Reworking a nanobody against a KTSC domain-containing protein

The target is a KTSC domain-containing protein from Sphingomonadales: MRAAKLNSSAIARILYDDEARTLSIWFHGSGRYVYFDVPREVFDSLRDAPSAGLYFRDKVKGRYRCISDPDRKRFRPADAA

The starting binder is a nanobody, numbered here straight along its chain: QVKLQESGGGLVQPGGSLRLSCASSVPIFRDTAFGWYRQAPGKQRELVAGIQPDGRTNYADSVKGRFTISRDDAKNTVFLQMNSLTTEDTAVYYCNAAYLLGGLPYQYWGQGTQVTVSS

In silico complex, binder last:
């Protein structure tokens, strides 16, 4: 599992599961979204982007299937275990 | 355990149409996302079309405007309507179901159905 806290007005945290190939995103003011079948390079680029919100809009949003998990409103250490 | 079975593949001429079906062995849950993927020989598997639990859809740029994903929850079936086919659409097409259980991601794959676009 690879986790990062972002300095972004839109995105608080991201988590990548290499085995499942899933990207979890915690947006400010909402819960977790899980994006399926995401290349690790997309996680790396989102982590390092000058604007994570713009990168998400341009390269992630609408390109991968996702499921909302609204009951998981914040990242917890167990999520990365 | 979810089991998925694809059908509707076959041989078609360029410019033609096919409709793929994916039947689920269990009732489709309202919070399940579905996708159609394809893999051509020597290429990586790619997402062609996805449909979210809320009905929102997404498409690969290469098929946008030509392909339509839909779901019929009463029939536990997901469809892919493929129009204006070209030889570049030749691939094995796979249905995929994804959901969360206890916050953990799960995915299930069908066996695939061959689509061949050739004159």
């Amino acid at each position: 599992m690879r986790a990062a806290k972002l300095n972004s007005s839109a995105i608080a945290r991201i988590l990548y599961d290499d085995e499942a190939r899933t990207l979890s995103i915690w947006f400010h003011g909402s819960g977790r979204y899980v994006y399926f079948d995401v290349p690790r390079e997309v996680f790396d680029s989102l982590r390092d982007a000058p604007s994570a919100g713009l990168y998400f809009r341009d390269k992630v949003k609408g390109r991968y299937r996702c499921i909302s998990d609204p009951d998981r409103k914040r990242f917890r250490p167990a999520d990365a275990a | 355990q979810v089991k998925l079975q694809e059908s509707g593949g076959g041989l078609v001429q360029p410019g033609g149409s096919l409709r793929l079906s994916c039947a689920s062995s269990v009732p489709i849950f309202r919070d399940t996302a579905f996708g159609w993927y394809r893999q051509a020989p020597g290429k990586q598997r790619e997402l062609v079309a996805g449909i979210q639990p809320d009905g929102r859809t997404n498409y690969a740029d290469s098929v946008k405007g030509r392909f339509t994903i839909s779901r019929d929850d009463a029939k536990n079936t997901v469809f892919l309507q493929m129009n204006s086919l070209t030889t570049e659409d030749t691939a094995v097409y796979y249905c995929n179901a994804a959901y969360l259980l206890g916050g953990l991601p799960y995915q299930y794959w069908g066996q695939g159905t061959q689509v061949t676009v050739s004159s």

Every structure and every verdict on binding below comes from a model's prediction of the interface, not from a measurement.

The first variant puts isoleucine in place of Asp31, in CDR1, and leucine in place of Tyr99, in CDR3. The predicted binding outcome, with the starting nanobody as the point of comparison, is a wash, so that nanobody remains the working design. Asp31 makes only slight contact with the target's Ile67, and Ile31 makes no lasting contact at all. Leu99 keeps the light touch that Tyr99 has on the target's Phe36 and Ile67. Neither original side chain leans heavily on the target, which may be why so little changes.

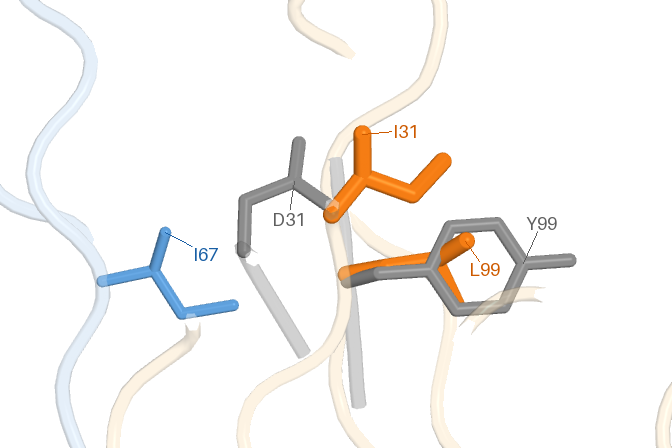
Close-up of isoleucine in place of Asp31 and leucine in place of Tyr99, with the old side chains gray, the new ones orange and the target's Ile67 blue. Each close-up shows one of several predicted models, with close polar atoms joined by dashes; the discussion ignores those that don't recur across predictions.

The next variant carries threonine in place of Gly35, at the end of CDR1. Per the model, binding moves downward relative to the working design, which stays as it was. Gly35 just grazes the target's Arg65, and the model finds no dependable position for the threonine that replaces it. Glycine has no side chain, so a likely reason is that the spot has little room for added bulk.

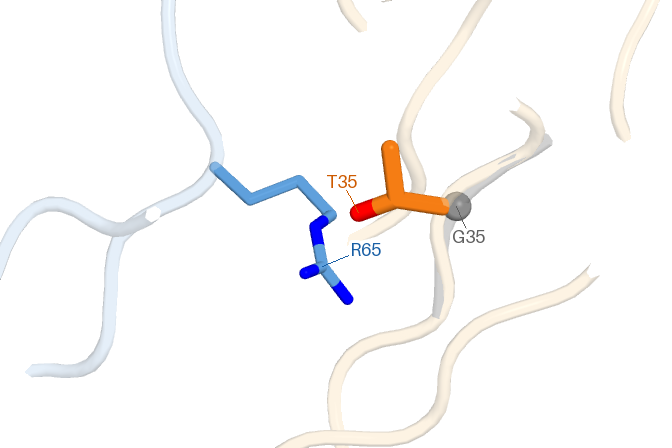
Close-up of threonine in place of Gly35, laid onto the earlier design's pose, near the target's Arg65.

Now two mutations arrive together: serine in place of Asp31 and phenylalanine in place of Leu100, in CDR3. This variant is predicted to bind the target worse than the working design, and it is set aside. Leu100 rests against the target's Val34, Ile67 and Asp69, a much fuller contact than Asp31 has with Ile67. Neither new side chain is placed with any certainty. The larger phenylalanine may not fit where leucine does, but the pair is tested only as a pair, so the loss can't be assigned to either mutation.

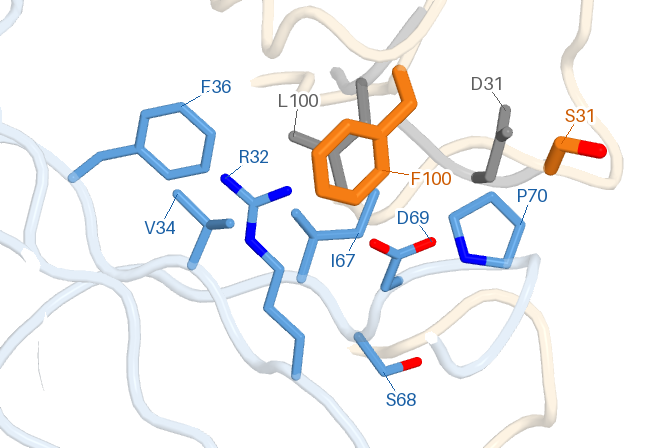
Close-up of phenylalanine in place of Leu100 and serine in place of Asp31, with the target's Arg32, Val34, Phe36, Ile67, Ser68, Asp69 and Pro70.

In CDR2, the following variant has aspartate in place of Asn58. With this mutation in place, predicted binding stays level, and the working design is unchanged. Asn58 packs against the target's Gly62, while Asp58 has no lasting contact. Elsewhere, the binder's Leu47 picks up packing on the target's Arg63, and its Gln107 gives up a hydrogen bond to Arg65. These modest gains and losses may simply cancel.

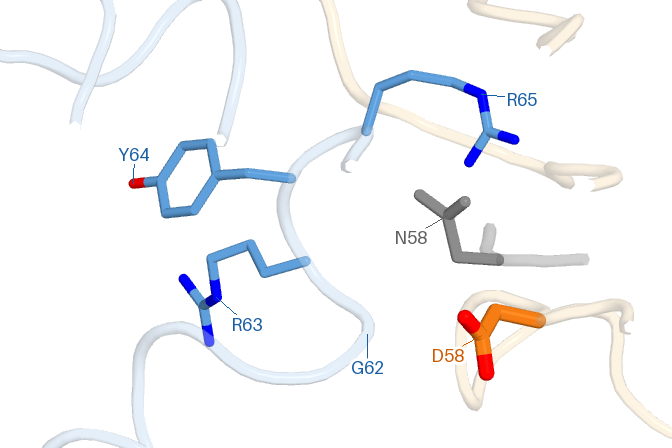
Close-up of aspartate in place of Asn58, with the target's Gly62, Arg63, Tyr64 and Arg65.

Position 99 in CDR3 comes up again, this time with threonine in place of Tyr99. Predicted affinity increases relative to the working design, and this variant becomes the new working design. At the site itself almost nothing differs: Thr99, like Tyr99, lightly touches the target's Phe36 and Ile67. Away from it, the side chain of Asn58 gains a hydrogen bond to the backbone of the target's Arg63. That bond may help, but the contacts at position 99 don't explain the improvement.

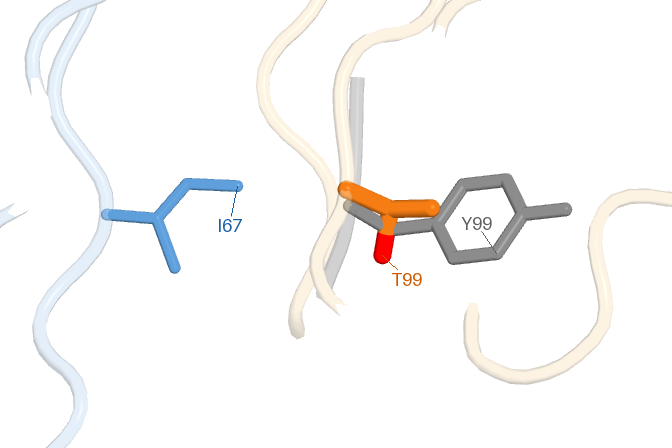
Close-up of threonine in place of Tyr99, with the target's Ile67.

The next variant has tryptophan in place of Ala33, in CDR1. The predicted binding outcome, with the working design as the point of comparison, is a large loss, and the mutation is dropped. Ala33 sits snugly against the target's Arg65 and Ile67. Tryptophan has no reliable placement there. Its side chain is far larger than alanine's single methyl group, so crowding is the probable cause.

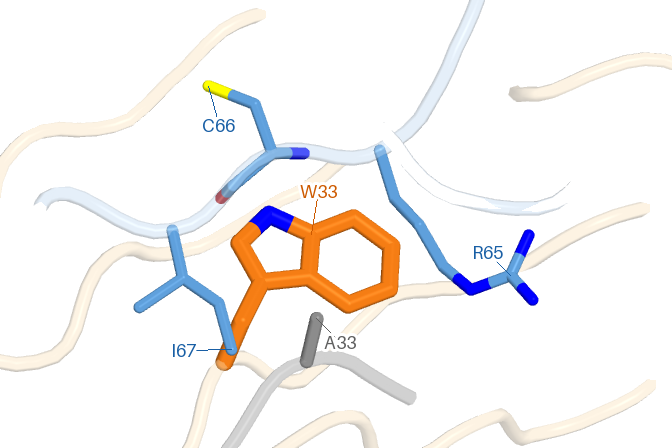
Close-up of tryptophan in place of Ala33, with the target's Arg65, Cys66 and Ile67.

Back in CDR3, another variant has arginine in place of Leu100. Per the model, binding moves sharply downward, and the working design holds its place. Leu100 packs on Val34, Ile67 and Asp69 of the target, and the model can't settle where Arg100 would go. Two of those three neighbors are nonpolar, so a charged side chain probably makes a poor substitute for leucine. Having the acidic Asp69 nearby doesn't rescue it in the prediction.

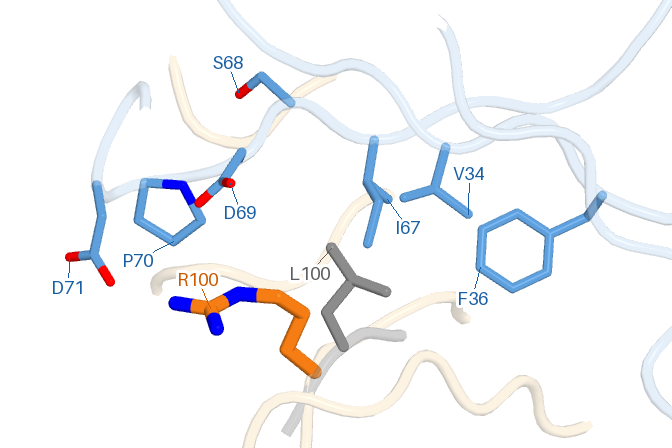
Close-up of arginine in place of Leu100, with the target's Val34, Phe36, Ile67, Ser68, Asp69, Pro70 and Asp71.

Further along CDR3, a variant has tryptophan in place of Tyr106. It is predicted to bind the target worse than the working design, which is kept. Both the old and the new side chain make only faint contact with the target's Phe36, and no other contact changes. Nothing at the interface accounts for this loss.

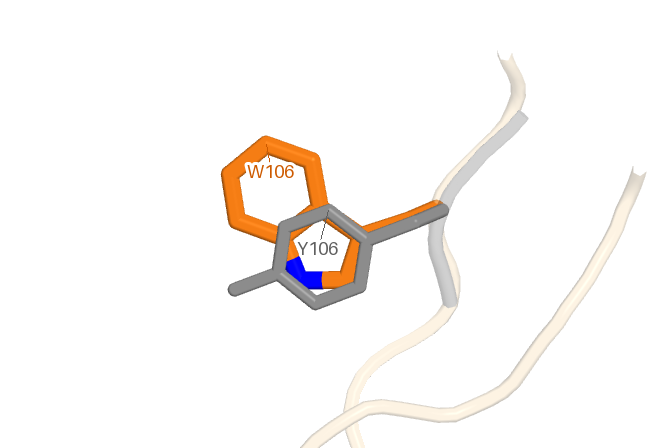
Close-up of tryptophan in place of Tyr106, where no target residue is close enough to be drawn.

Position 33 in CDR1 returns with isoleucine in place of Ala33. With this mutation in place, predicted binding falls steeply, and the working design is not replaced. Ile33 actually touches more of the target than alanine does, packing on Cys66 as well as Arg65 and Ile67. Its neighbors lose out, though. Gln52 no longer packs on Cys66, Pro53 no longer packs on Ile67, and Asn58 loses its hydrogen bond to the backbone of Arg63. The bulkier side chain may be making its own contacts at the expense of others.

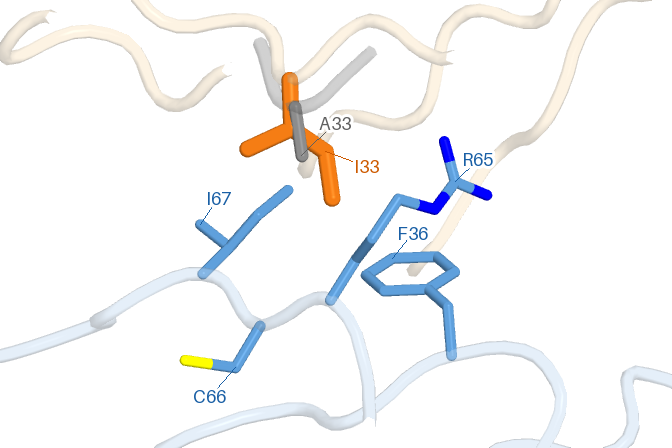
Close-up of isoleucine in place of Ala33, with the target's Phe36, Arg65, Cys66 and Ile67.

The next variant pairs two CDR3 mutations, glutamate in place of Ala97 and glutamine in place of Pro105. Predicted affinity decreases greatly relative to the working design, so neither is kept. Ala97 only brushes the target's Arg65, whereas Pro105 packs on Thr22 and Phe36. Both replacements lack a trustworthy position. A negative glutamate could in principle suit the positive Arg65, but no such contact is seen. Polar glutamine may serve Phe36 less well than proline, yet the pair leaves the two effects tangled.

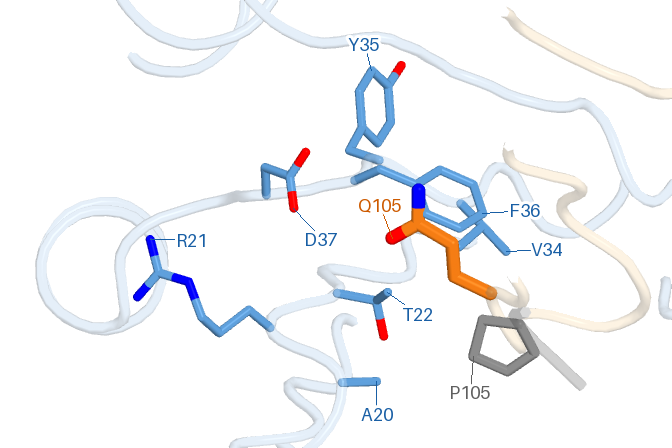
Close-up of glutamine in place of Pro105, laid onto the earlier design's pose, with the target's Ala20, Arg21, Thr22, Val34, Tyr35, Phe36 and Asp37.

A CDR1 variant follows, with tyrosine in place of Phe34. The predicted binding outcome, with the working design as the point of comparison, is a wash, and nothing is carried forward. Tyr34 brushes the target's Arg65 just as Phe34 does. Nearby, the backbone of Ala33 gains a hydrogen bond to Arg65, while Asn58 loses its bond to the backbone of Arg63. The two side chains differ by one hydroxyl group, and the small shifts around them may balance out.

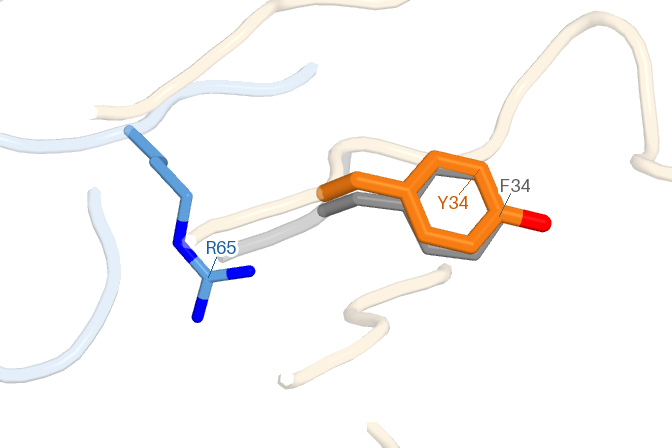
Close-up of tyrosine in place of Phe34, with the target's Arg65.

Another double variant has lysine in place of Gln52, in CDR2, and arginine in place of Pro105, in CDR3. Per the model, binding moves sharply downward relative to the working design, which stays. Gln52 packs on the target's Cys66 and its side chain hydrogen-bonds to the backbone there; Pro105 covers Thr22 and Phe36. Neither replacement has a dependable placement. Both add positive charge to a face that already includes the target's Arg65 and Arg32, which may be unfavorable, but the share owed to each is unknown.

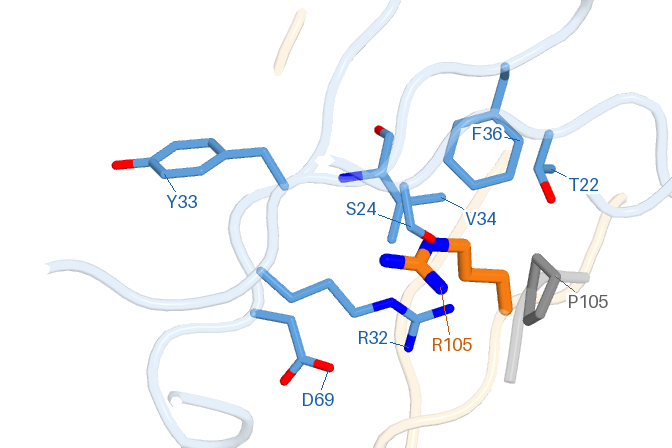
Close-up of arginine in place of Pro105, laid onto the earlier design's pose, with the target's Thr22, Ser24, Arg32, Tyr33, Val34, Phe36 and Asp69.

Next come methionine in place of Asp31 and lysine in place of Leu100. This variant is predicted to bind the target far worse than the working design, and it goes no further. The light touch of Asp31 on Ile67 and the broad packing of Leu100 on Val34, Ile67 and Asp69 both give way to side chains the model can't place with confidence. Arginine alone at position 100 also costs a great deal, so a charged lysine there is a plausible culprit, though the role of Met31 isn't separated out.

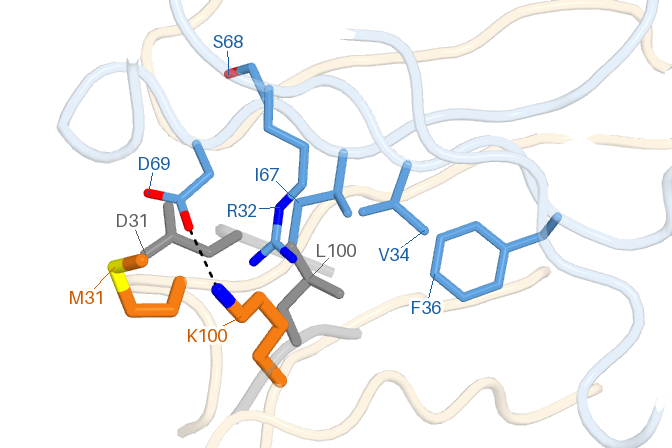
Close-up of lysine in place of Leu100 and methionine in place of Asp31, with the target's Arg32, Val34, Phe36, Ile67, Ser68 and Asp69.

The following CDR3 variant has arginine in place of Gly103. With this mutation in place, predicted binding falls, and the working design is retained. The backbone of residue 103 keeps its hydrogen bond to the target's Arg32. The new side chain also forms a salt bridge with the target's Asp79 and packs on Arg76, while the binder's Tyr37 gains packing on Asp37. On paper these look like gains. However, Arg103 and Arg76 are both positive, and their repulsion may outweigh the benefit.

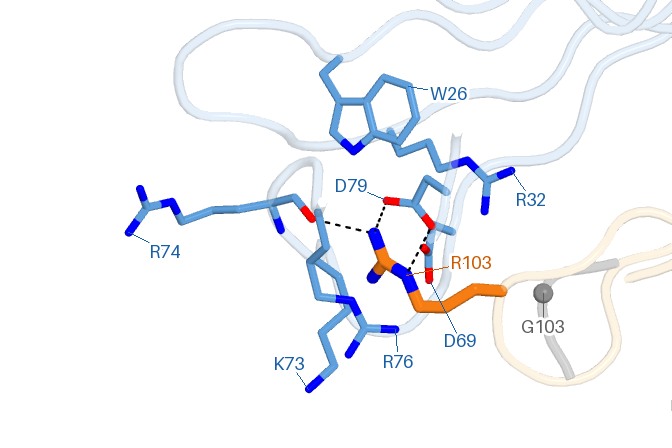
Close-up of arginine in place of Gly103, with the target's Trp26, Arg32, Asp69, Lys73, Arg74, Arg76 and Asp79.

CDR2 is revisited with asparagine in place of Gln52. Predicted affinity increases relative to the working design, and this variant takes over as the working design. Asn52 keeps the packing on the target's Cys66 and the side-chain hydrogen bond to its backbone, and it adds packing on Arg65. The hydrogen bond from Asn58 to the backbone of Arg63 is lost along the way. Asparagine has the same amide group as glutamine on a shorter side chain, which may let it keep the bond while sitting better against Arg65.

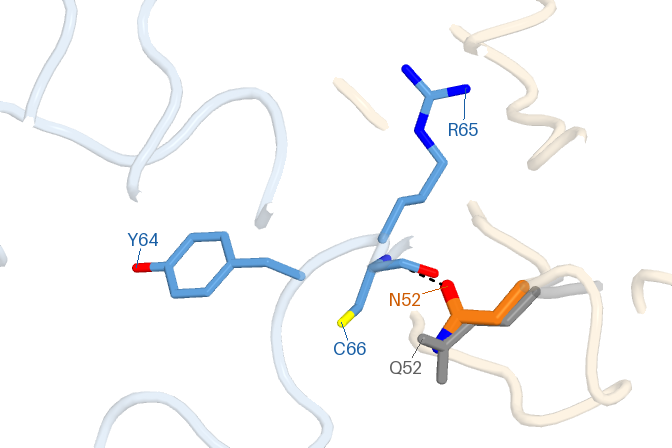
Close-up of asparagine in place of Gln52, with the target's Tyr64, Arg65 and Cys66.

Position 105 in CDR3 is now tested alone, with threonine in place of Pro105. The predicted binding outcome, with the working design as the point of comparison, is a loss, so proline stays. Thr105 still packs on the target's Phe36 but no longer on Thr22. The binder's Gln107 also loses its packing on Phe36 and its hydrogen bond to Asp37. Threonine is more polar than proline, which may make it a weaker partner for this patch.

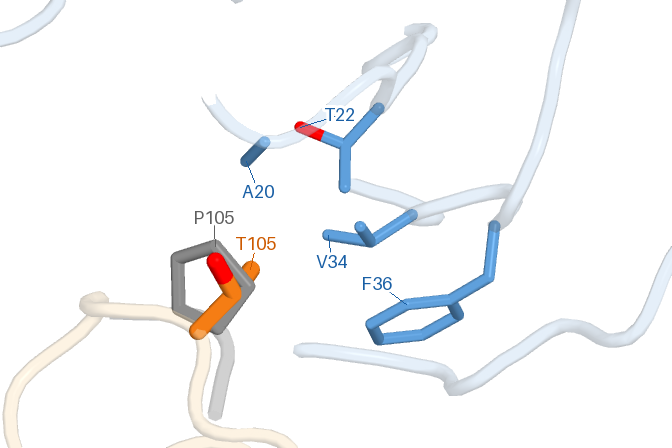
Close-up of threonine in place of Pro105, with the target's Ala20, Thr22, Val34 and Phe36.

A further CDR1 variant has tyrosine in place of Ala33. Per the model, binding moves sharply downward, and the working design is untouched. Tyr33 keeps the packing on the target's Ile67 and gains a hydrogen bond to the backbone of Ser68, and the binder's Arg45 forms a salt bridge with Asp37. Against that, residue 33 no longer packs on Arg65, and Asn52 loses its packing on Arg65 and Cys66 along with its hydrogen bond to the Cys66 backbone. As with isoleucine, the added size seems to come at the neighbors' expense.

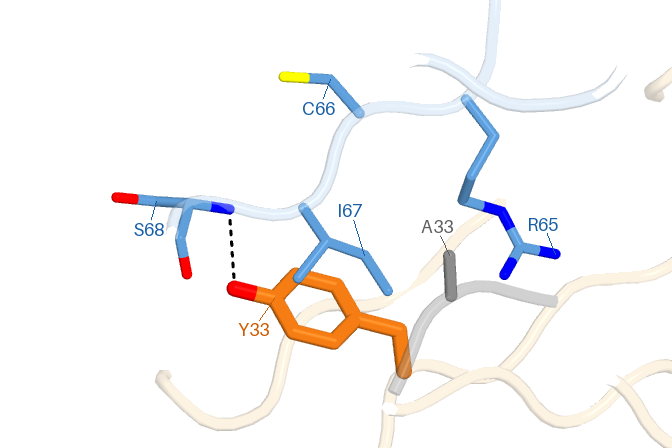
Close-up of tyrosine in place of Ala33, with the target's Arg65, Cys66, Ile67 and Ser68.

The next variant combines lysine in place of Asp31, in CDR1, with threonine in place of Gln107, in CDR3. It is predicted to bind the target better than the working design, and both mutations are carried forward. Lys31 makes the same slight contact with the target's Ile67 as Asp31. Thr107 keeps the packing on Phe36 but gives up the hydrogen bonds that Gln107 makes to Asp37 and Arg65. The listed contacts therefore don't explain the gain, and nothing shows which of the two mutations is responsible.

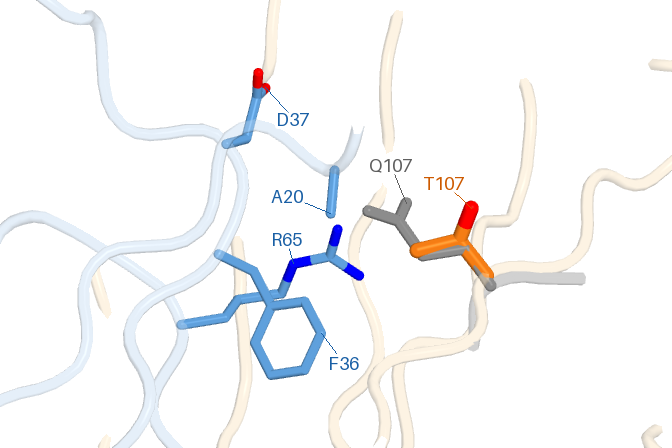
Close-up of threonine in place of Gln107, with the target's Ala20, Phe36, Asp37 and Arg65.

Another CDR1 variant has alanine in place of Thr32. With this mutation in place, predicted binding stays level, and the working design is kept. Thr32 has no lasting contact with the target, and Ala32 gains just a slight one with Ile67. A change this small at the edge of the interface would be expected to matter little.

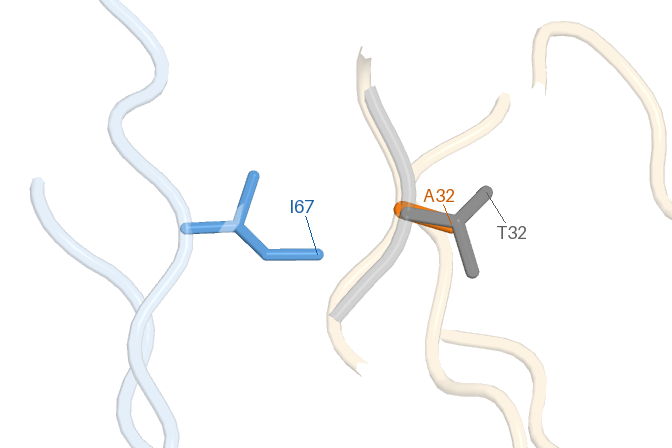
Close-up of alanine in place of Thr32, with the target's Ile67.

The best design overall is therefore the one carrying Lys31, Asn52, Thr99 and Thr107, and it is predicted to bind far better than the starting nanobody: QVKLQESGGGLVQPGGSLRLSCASSVPIFRKTAFGWYRQAPGKQRELVAGINPDGRTNYADSVKGRFTISRDDAKNTVFLQMNSLTTEDTAVYYCNAATLLGGLPYTYWGQGTQVTVSS

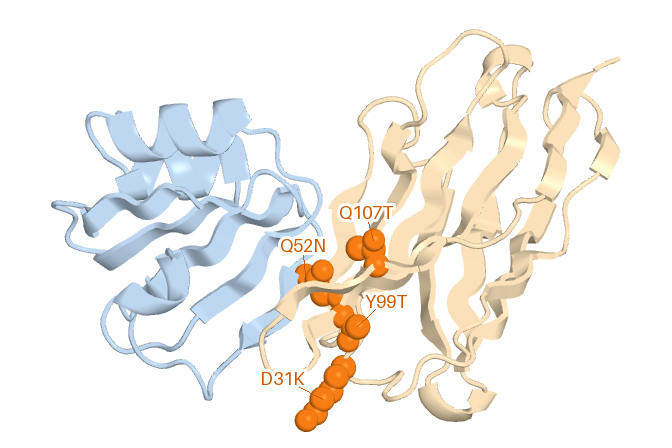
The whole final complex, with the target pale blue, the binder pale orange and the side chains that differ from the start shown as orange spheres.

What this target wants, by these predictions, is a binder that fits closely around Arg65 and covers the nonpolar residues beside it. In CDR3, the predictions favor leucine at position 100, against Val34, Ile67 and Asp69. Arginine alone there is heavily penalized, and lysine and phenylalanine also appear in losing pairs. They favor proline at position 105, against Thr22 and Phe36. Threonine alone is worse, and glutamine and arginine occur only in pairs that lose badly.

In CDR1, position 33 calls for a small side chain: tryptophan, isoleucine and tyrosine all cost a great deal, even when they bring new contacts. Glycine is favored at position 35 over threonine. In CDR2, position 52 suits a short amide that can pack on Arg65 and Cys66 and hydrogen-bond to the Cys66 backbone. Lysine there is doubtful, since it is tried only beside a change at 105.

Other contacts in the final model are worth keeping, though their residues are never varied: Tyr37 hydrogen-bonds to Asp37 and Arg65, Asn96 hydrogen-bonds to Arg65, Pro53 packs on Ile67, and Ala98 packs on Phe36. At position 103, whose backbone bonds to Arg32, the predictions favor glycine over an arginine that lands near Arg76.

Some positions are more forgiving. Changes at 32, 34 and 58 leave predicted binding level. Threonine at 99 helps, and lysine at 31 with threonine at 107 helps as a pair, for reasons the contacts don't reveal. Tryptophan at 106 is best avoided, also without a clear reason. The broader lesson is to avoid bulk at 33 and charge at 100, and not to judge a mutation by the contacts it adds without also checking those its neighbors lose.